The target is a bacterial biotin carboxylase, represented by this sequence: MKQVAANMAGTVFKVLVQAGDVVTAGQDLIVLESMKMEIPFAAEGAGKVAEVKVQVGDFVNEGDILVVLEE

The binder is a nanobody, and it starts as follows: QVQLVETGGGSVQAGDSLTLSCAASERISSNYLIGWYRQVPGKEREPVAALIVRKGETNYADSVEGRFTISRDNAKNTMYLRMSSLKPEDTAVYYCAAISLLISADNPSYWGQGTQVTVSS

Folding the sequences together gives this model.
């Protein structure tokens, strides 16, 4: 299991995946709102989503876990 | 590894203009947010200006909107913060950052060492 953390603070605007989803490199997973911008965060590589730790409306800080991936 | 080096800081008077530069040792890919942050001693680092490389979208903190402009020169791998109508409350250490938009432990974000801007009344 690999925990994937937020790289910056923001409010969760969209959650684009759910547990069980298989994702590919460059696929957007979470959209944060910060500085009045919608900032999409994408998967670096392929994987399977084990868990999504956040929901729309949550505030996150840098380092907060967003998604858990199966390795 | 990408290194970011800020230059252009200094001491100025209220109402003056100052341009900060952030030179990157390598090209910054479209998977990054490029930004300027600032920190006053005893307070948390706060965002000032940001550019989403992939989208070309920019935005600013409310306190600097209309006075500061973020820009970049891709040929020189350099980002700029043009600051005008400076106020004493703009006094801070300014950091440039390249924040990865790929959520992975293996895709690092980069920060400069900071440059001091001091604005006197």
């Amino acid at each position: 299991m690999k925990q994937v953390a937020a790289n910056m603070a923001g409010t969760v605007f969209k959650v684009l995946v759910q547990a069980g989803d298989v994702v590919t490199a460059g696929q957007d997973l979470i959209v944060l709102e910060s500085m009045k911008m919608e900032i999409p965060f994408a998967a670096e590589g392929a994987g399977k989503v084990a868990e999504v730790k956040v929901q729309v409306g949550d505030f996150v800080n840098e380092g907060d876990i967003l998604v858990v991936l199966e390795e | 590894q990408v290194q970011l080096v800020e230059t252009g800081g200094g001491s100025v008077q209220a109402g003056d203009s100052l341009t900060l530069s952030c030179a990157a040792s390598e090209r910054i890919s479209s998977n990054y947010l490029i930004g300027w942050y600032r920190q006053v001693p005893g307070k948390e680092r706060e965002p000032v200006a940001a550019l989403i490389v992939r989208k070309g979208e920019t935005n600013y903190a409310d306190s600097v909107e209309g006075r500061f402009t973020i820009s970049r020169d891709n040929a020189k791998n350099t980002m700029y913060l043009r600051m005008s109508s400076l106020k004493p409350e703009d006094t801070a250490v300014y950091y440039c950052a390249a924040i990865s938009l790929l959520i992975s432990a293996d895709n690092p974000s980069y920060w400069g060492q900071g440059t001091q801007v001091t604005v006197s009344s």

Let's look at the site, numbering each chain sequentially rather than by an antibody scheme. The binder's CDR3 loop pairs its backbone with target Ala42 and lays hydrophobic side chains on target Val4, Leu29, Ile39 and Phe41. CDR1, CDR2 and the framework cover target Met35, Met37 and Ile39, with salt bridges to target Asp28 and Lys36.

Every structure and binding outcome here is predicted, not measured. Each variant is made from the best design so far, the baseline, and only an improvement replaces it.

We begin with Ser104 to Thr and Pro108 to Arg, both in CDR3. The serine hydrogen-bonds to target Glu44, while the proline has no lasting contact. With both installed, the nanobody is predicted to prove a superior binder, and they enter the baseline. Thr104 only rests against that glutamate, but Arg108 forms a salt bridge with it and a backbone hydrogen bond to target Asn7. The charge pairing plausibly helps, though neither substitution is tested alone.

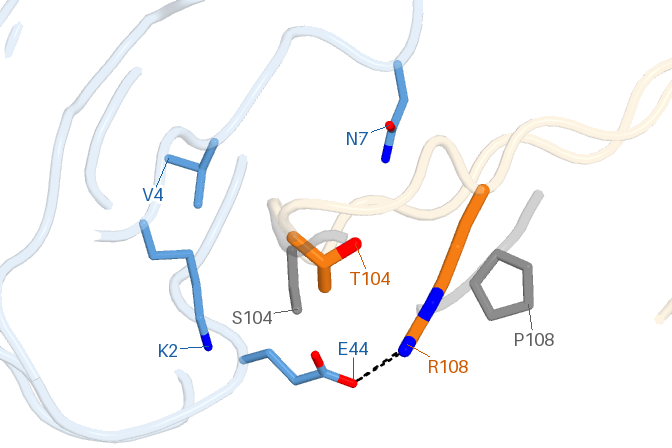
Ser104 to Thr and Pro108 to Arg, with old side chains gray, new ones orange, and target Lys2, Val4, Asn7 and Glu44 blue. Dashes in these pictures mark polar contacts in a single prediction; only those that persist from model to model count as bonds in the text.

Next come Leu102 to Thr and Asn107 to Pro. The leucine touches target Ala42, and the asparagine hydrogen-bonds to target Glu62. For this variant, the predicted strength of binding holds about steady. Thr102 meets target Glu44 and Pro107 meets target Ala5, so new contacts may offset those lost.

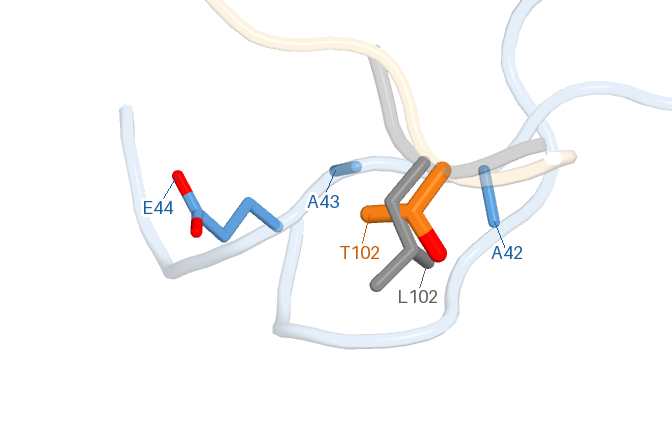
Leu102 to Thr, beside target Ala42, Ala43 and Glu44.

In CDR1, Leu33 to Glu replaces a side chain lying against target Ile39. Relative to the baseline, it sharply lowers predicted affinity. The glutamate only grazes target Met8 and Ile39, and its charge probably suits those nonpolar neighbours poorly.

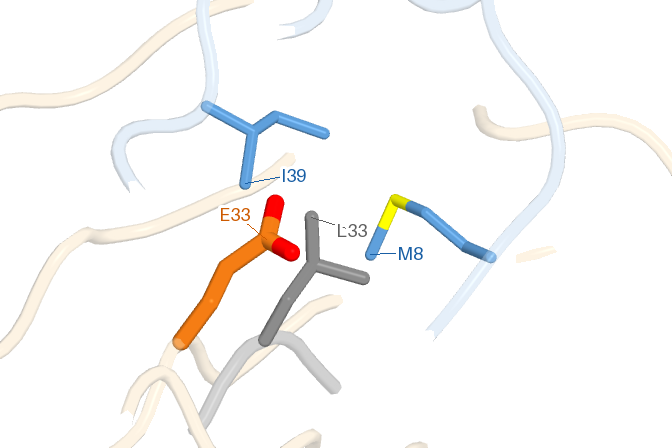
Leu33 to Glu, near target Met8 and Ile39.

Now take Leu33 to Arg with Thr104 to Ser, where the old residues touch target Ile39 and Glu44, respectively. With these installed, we expect a far inferior binder. Ser104 regains its hydrogen bond and Arg33 still reaches target Ile39, but binder Ile52 and Leu101 lose hold of that isoleucine. Charge in a hydrophobic cluster seems the likelier cause, since the serine merely restores the starting residue.

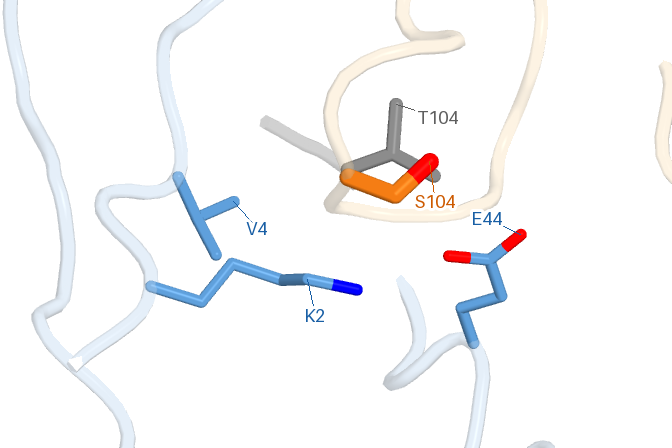
Thr104 to Ser, with target Lys2, Val4 and Glu44.

The next variant combines Leu33 to Ile, Ser100 to Tyr, Leu101 to Gln and Ser109 to Asp. Both leucines touch target Ile39, and the serines hydrogen-bond to target Asn7 and Glu62, respectively. The computed strength of binding shrinks drastically. No reliable bound arrangement emerges, so contacts cannot tell us which substitution is responsible.

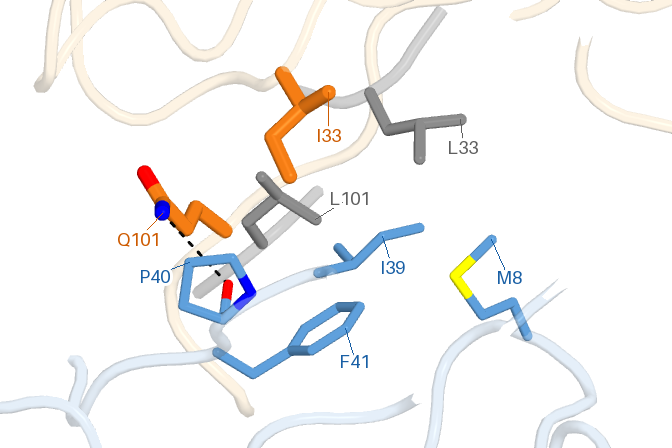
Leu101 to Gln and Leu33 to Ile, by target Met8, Ile39, Pro40 and Phe41.

What about Leu102 to Gly? The leucine leans on target Ala42, and its backbone bonds to target Asn7. Against the baseline, this greatly lowers modelled affinity. The backbone bond survives, but the packing disappears, and binder Ile99, Ala105 and Asn107 also lose contacts. Glycine may leave the loop too flexible, whereas threonine could still support its shape.

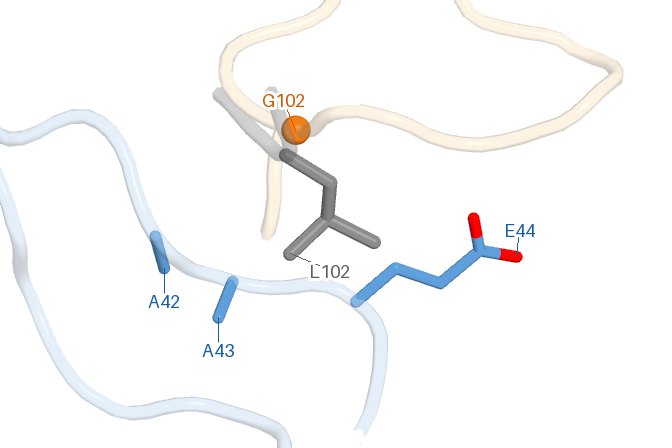
Leu102 to Gly, beside target Ala42, Ala43 and Glu44.

Consider Glu57 to Trp with Leu101 to Trp. The CDR2 glutamate touches target Met37, while the leucine sits on target Ile39 and Phe41 and pairs backbones with target Ala42. With both installed, the nanobody is predicted to be a much poorer binder. It cannot be placed on the target with confidence. Crowding at position 101 is one possibility, but the effects are not separated.

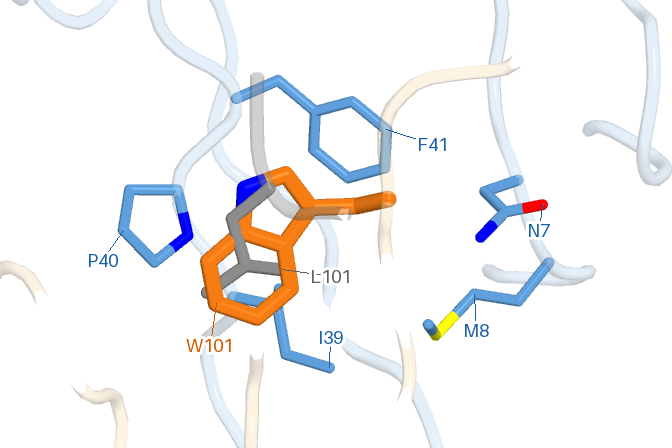
Leu101 to Trp, among target Asn7, Met8, Ile39, Pro40 and Phe41.

Ser100 to Asn changes a residue that holds target Asn7 through its backbone. Here the predicted strength of binding persists, roughly unchanged. Asparagine keeps that bond, presumably because it needs no particular side chain, and contacts lost at binder Leu102 and Asn107 carry no evident cost.

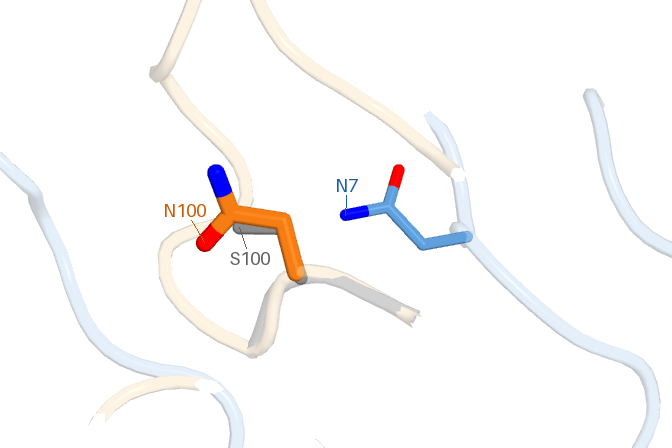
Ser100 to Asn, next to target Asn7.

Now we pair Ile52 to Val with Ser109 to Pro. The CDR2 isoleucine spans target Met37 and Ile39, and the serine hydrogen-bonds to target Glu62. Together they lower predicted affinity from the baseline. The shorter valine reaches only the methionine, and although proline touches the glutamate, binder positions 107 and 109 both stop hydrogen-bonding to it. Either substitution could be to blame.

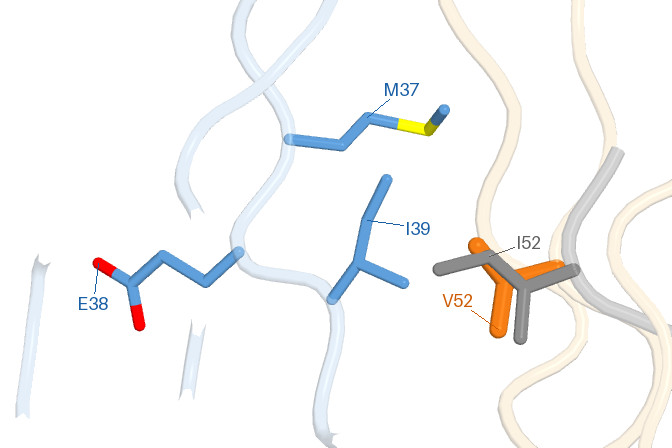
Ile52 to Val, facing target Met37, Glu38 and Ile39.

Another combination brings Leu33 to Ile, Ser100 to Tyr, Leu102 to Ile and Ser109 to Lys. The old residues contact target Ile39, Asn7, Ala42 and Glu62, in that order. With all these installed, the prediction is a far inferior binder. There is no trustworthy complex to inspect. Ile33 and Tyr100 also appeared together in an earlier collapse, which makes them suspects without isolating either.

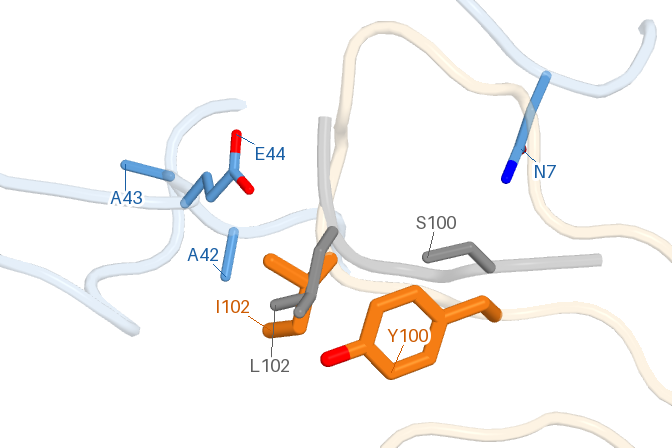
Leu102 to Ile and Ser100 to Tyr, near target Asn7, Ala42, Ala43 and Glu44.

Ile52 to Leu returns us to the side chain spanning target Met37 and Ile39. For this variant, computed binding strength stays about level. Leucine keeps only the methionine contact, while binder Leu33 picks up target Met8 and binder Asn59 picks up target Lys36, perhaps in compensation.

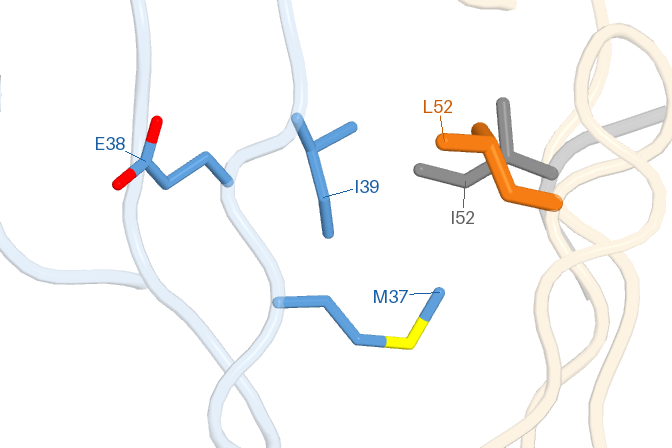
Ile52 to Leu, facing target Met37, Glu38 and Ile39.

Next are Ile103 to Leu and Arg108 to His. The isoleucine nestles among target Val4, Ala5, Leu29 and Phe41, and the arginine bridges to target Glu44. The pair keeps predicted affinity near baseline. Leu103 trades target Ala5 for target Leu66, while His108 loses the salt bridge and only brushes target Asn7. Opposing effects may be cancelling.

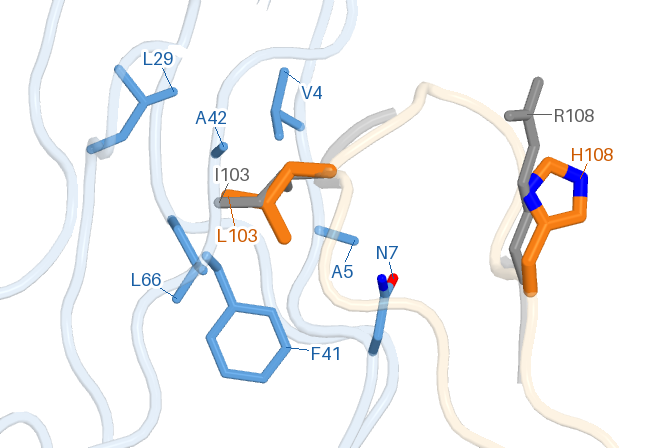
Ile103 to Leu and Arg108 to His, with target residues including Val4, Asn7, Phe41 and Leu66.

Then we have Ile103 to Leu alone, in that same hydrophobic pocket around target Val4 and Phe41. With it installed, the nanobody is predicted to prove superior, and Leu103 joins the baseline. It again reaches target Leu66, so its branching probably fits the pocket better. The comparison also suggests that replacing binder Arg108 with histidine carries a cost.

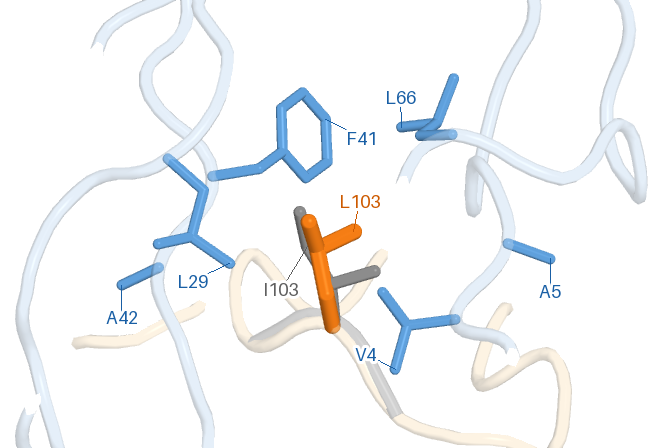
Ile103 to Leu, among target Val4, Ala5, Leu29, Phe41, Ala42 and Leu66.

Leu103 to Phe changes the residue now touching target Val4, Leu29, Phe41 and Leu66. For this variant, the modelled strength of binding shrinks. The ring keeps those partners and adds target Ala5, but binder Leu101, Ala105 and Asn107 each give up an interaction. Its bulk may displace the surrounding loop.

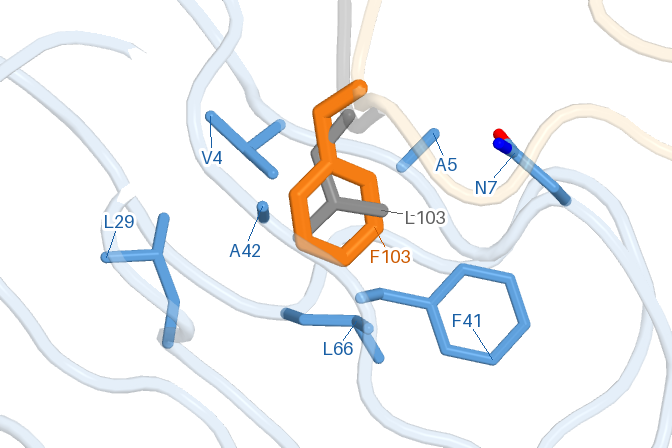
Leu103 to Phe, with target residues including Val4, Leu29, Phe41 and Leu66.

Further along, Ala105 to Glu replaces a small side chain resting on target Lys2. This leaves expected affinity around baseline. The glutamate still touches the lysine but also approaches target Glu71, so attraction and repulsion may balance.

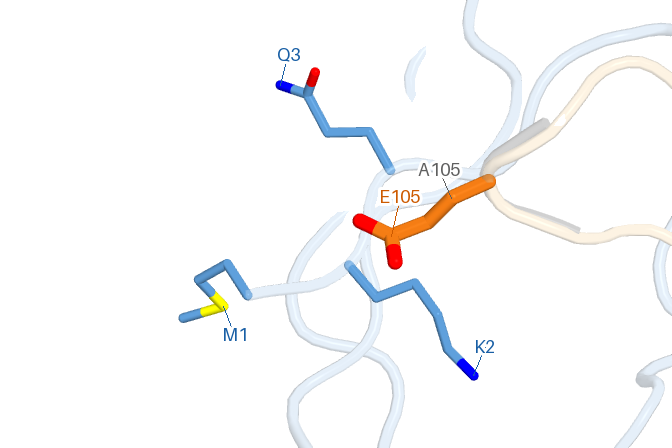
Ala105 to Glu, beside target Met1, Lys2 and Gln3.

We revisit Ile52 to Leu on the current baseline, where the isoleucine contacts only target Met37. With leucine installed, the prediction is a roughly equivalent binder. That contact remains, which may be enough here, although binder Leu33 and Leu101 slip off target Ile39.

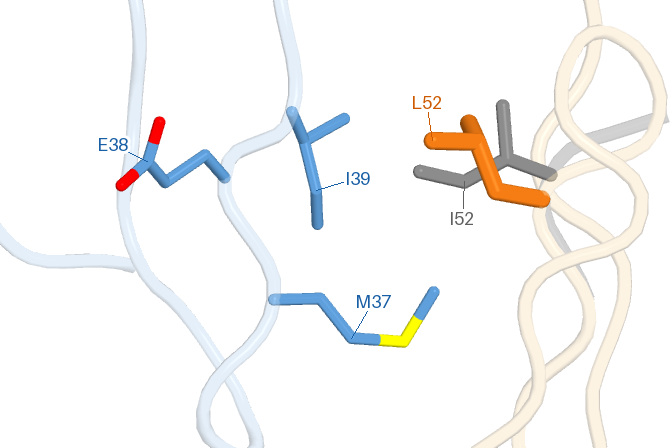
Ile52 to Leu, alongside target Met37, Glu38 and Ile39.

Now consider Leu101 to Tyr with Leu103 to Phe. Both leucines touch target Phe41 and pair backbones with target Ala42. Predicted binding strength falls steeply, and no dependable complex is found. Phenylalanine alone was less damaging, so the tyrosine probably adds to the harm, perhaps through crowding.

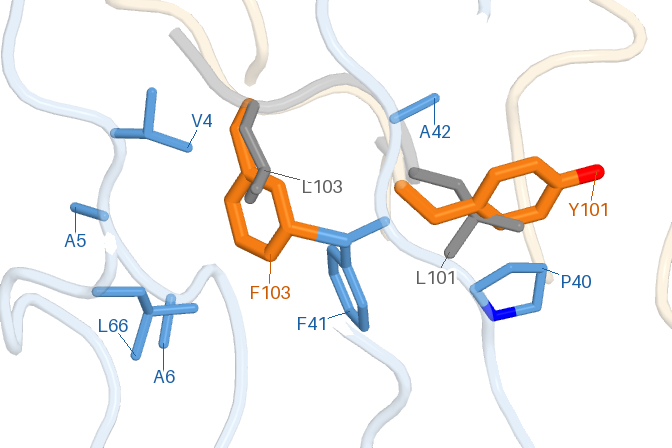
Leu103 to Phe and Leu101 to Tyr, with target residues including Val4, Pro40, Phe41 and Leu66.

Take Gly56 to Asn, Ile99 to Phe, Leu102 to Ile and Ala105 to Glu together. The CDR2 glycine has no stable contact, the isoleucine touches target Asn7 and Met8, the leucine's backbone bonds to target Asn7, and the alanine meets target Lys2. Against the baseline, this set raises predicted affinity and is carried forward. Phe99 and Glu105 keep their predecessors' partners, Ile102 shifts to target Glu44, and Asn56 finds no steady partner. Elsewhere, the binder gains contacts with target Met35 and Lys36. Glu105 was neutral alone, and no single substitution can claim the gain.

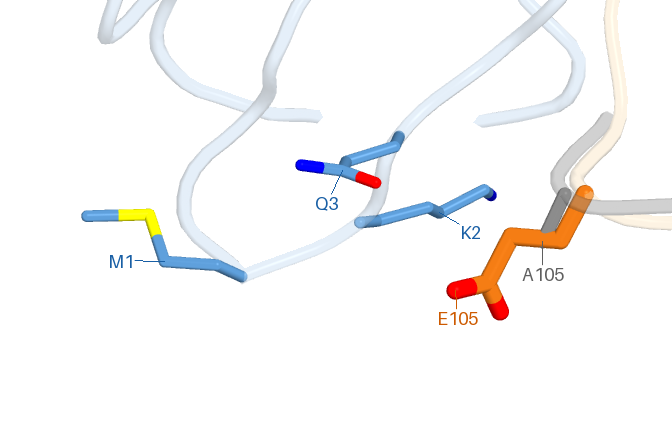
Ala105 to Glu, near target Met1, Lys2 and Gln3.

That gives us the best design overall, with a confidently modelled interface and far better predicted binding than the start: QVQLVETGGGSVQAGDSLTLSCAASERISSNYLIGWYRQVPGKEREPVAALIVRKNETNYADSVEGRFTISRDNAKNTMYLRMSSLKPEDTAVYYCAAFSLILTEDNRSYWGQGTQVTVSS

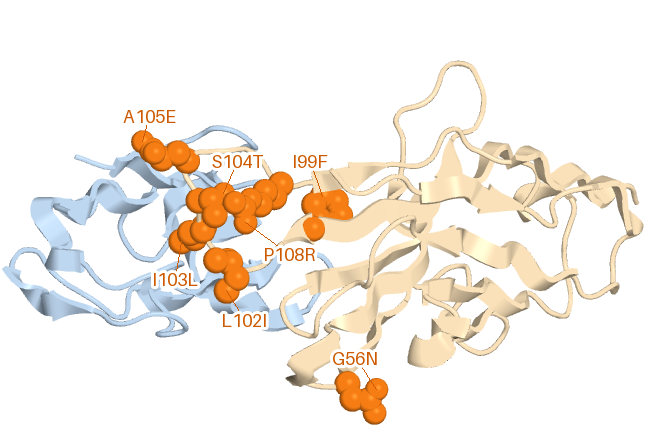
The whole final complex, with the target pale blue, the binder pale orange, and side chains that differ from the start as orange spheres.

So what does this target want? The predictions favor a CDR3 that pairs its backbone with target Ala42 and presents leucines at binder positions 101 and 103, the latter reaching target Leu66. They favor leucine at binder 33 and isoleucine or leucine at 52, over the hydrophobic patch around target Met37 and Ile39. At the polar rim, they favor binder Arg108 opposite target Glu44, and the best design retains the salt bridges from binder Arg54 and Asp62.

There is latitude at binder 105, at 100 for small polar residues, and at 102, where leucine, isoleucine and threonine all appear compatible. The predictions argue against charge at 33, glycine at 102 and phenylalanine at 103. Less certainly, because the evidence comes from combinations, they also discourage aromatic or polar replacements at 101, and isoleucine at 33 together with tyrosine at 100.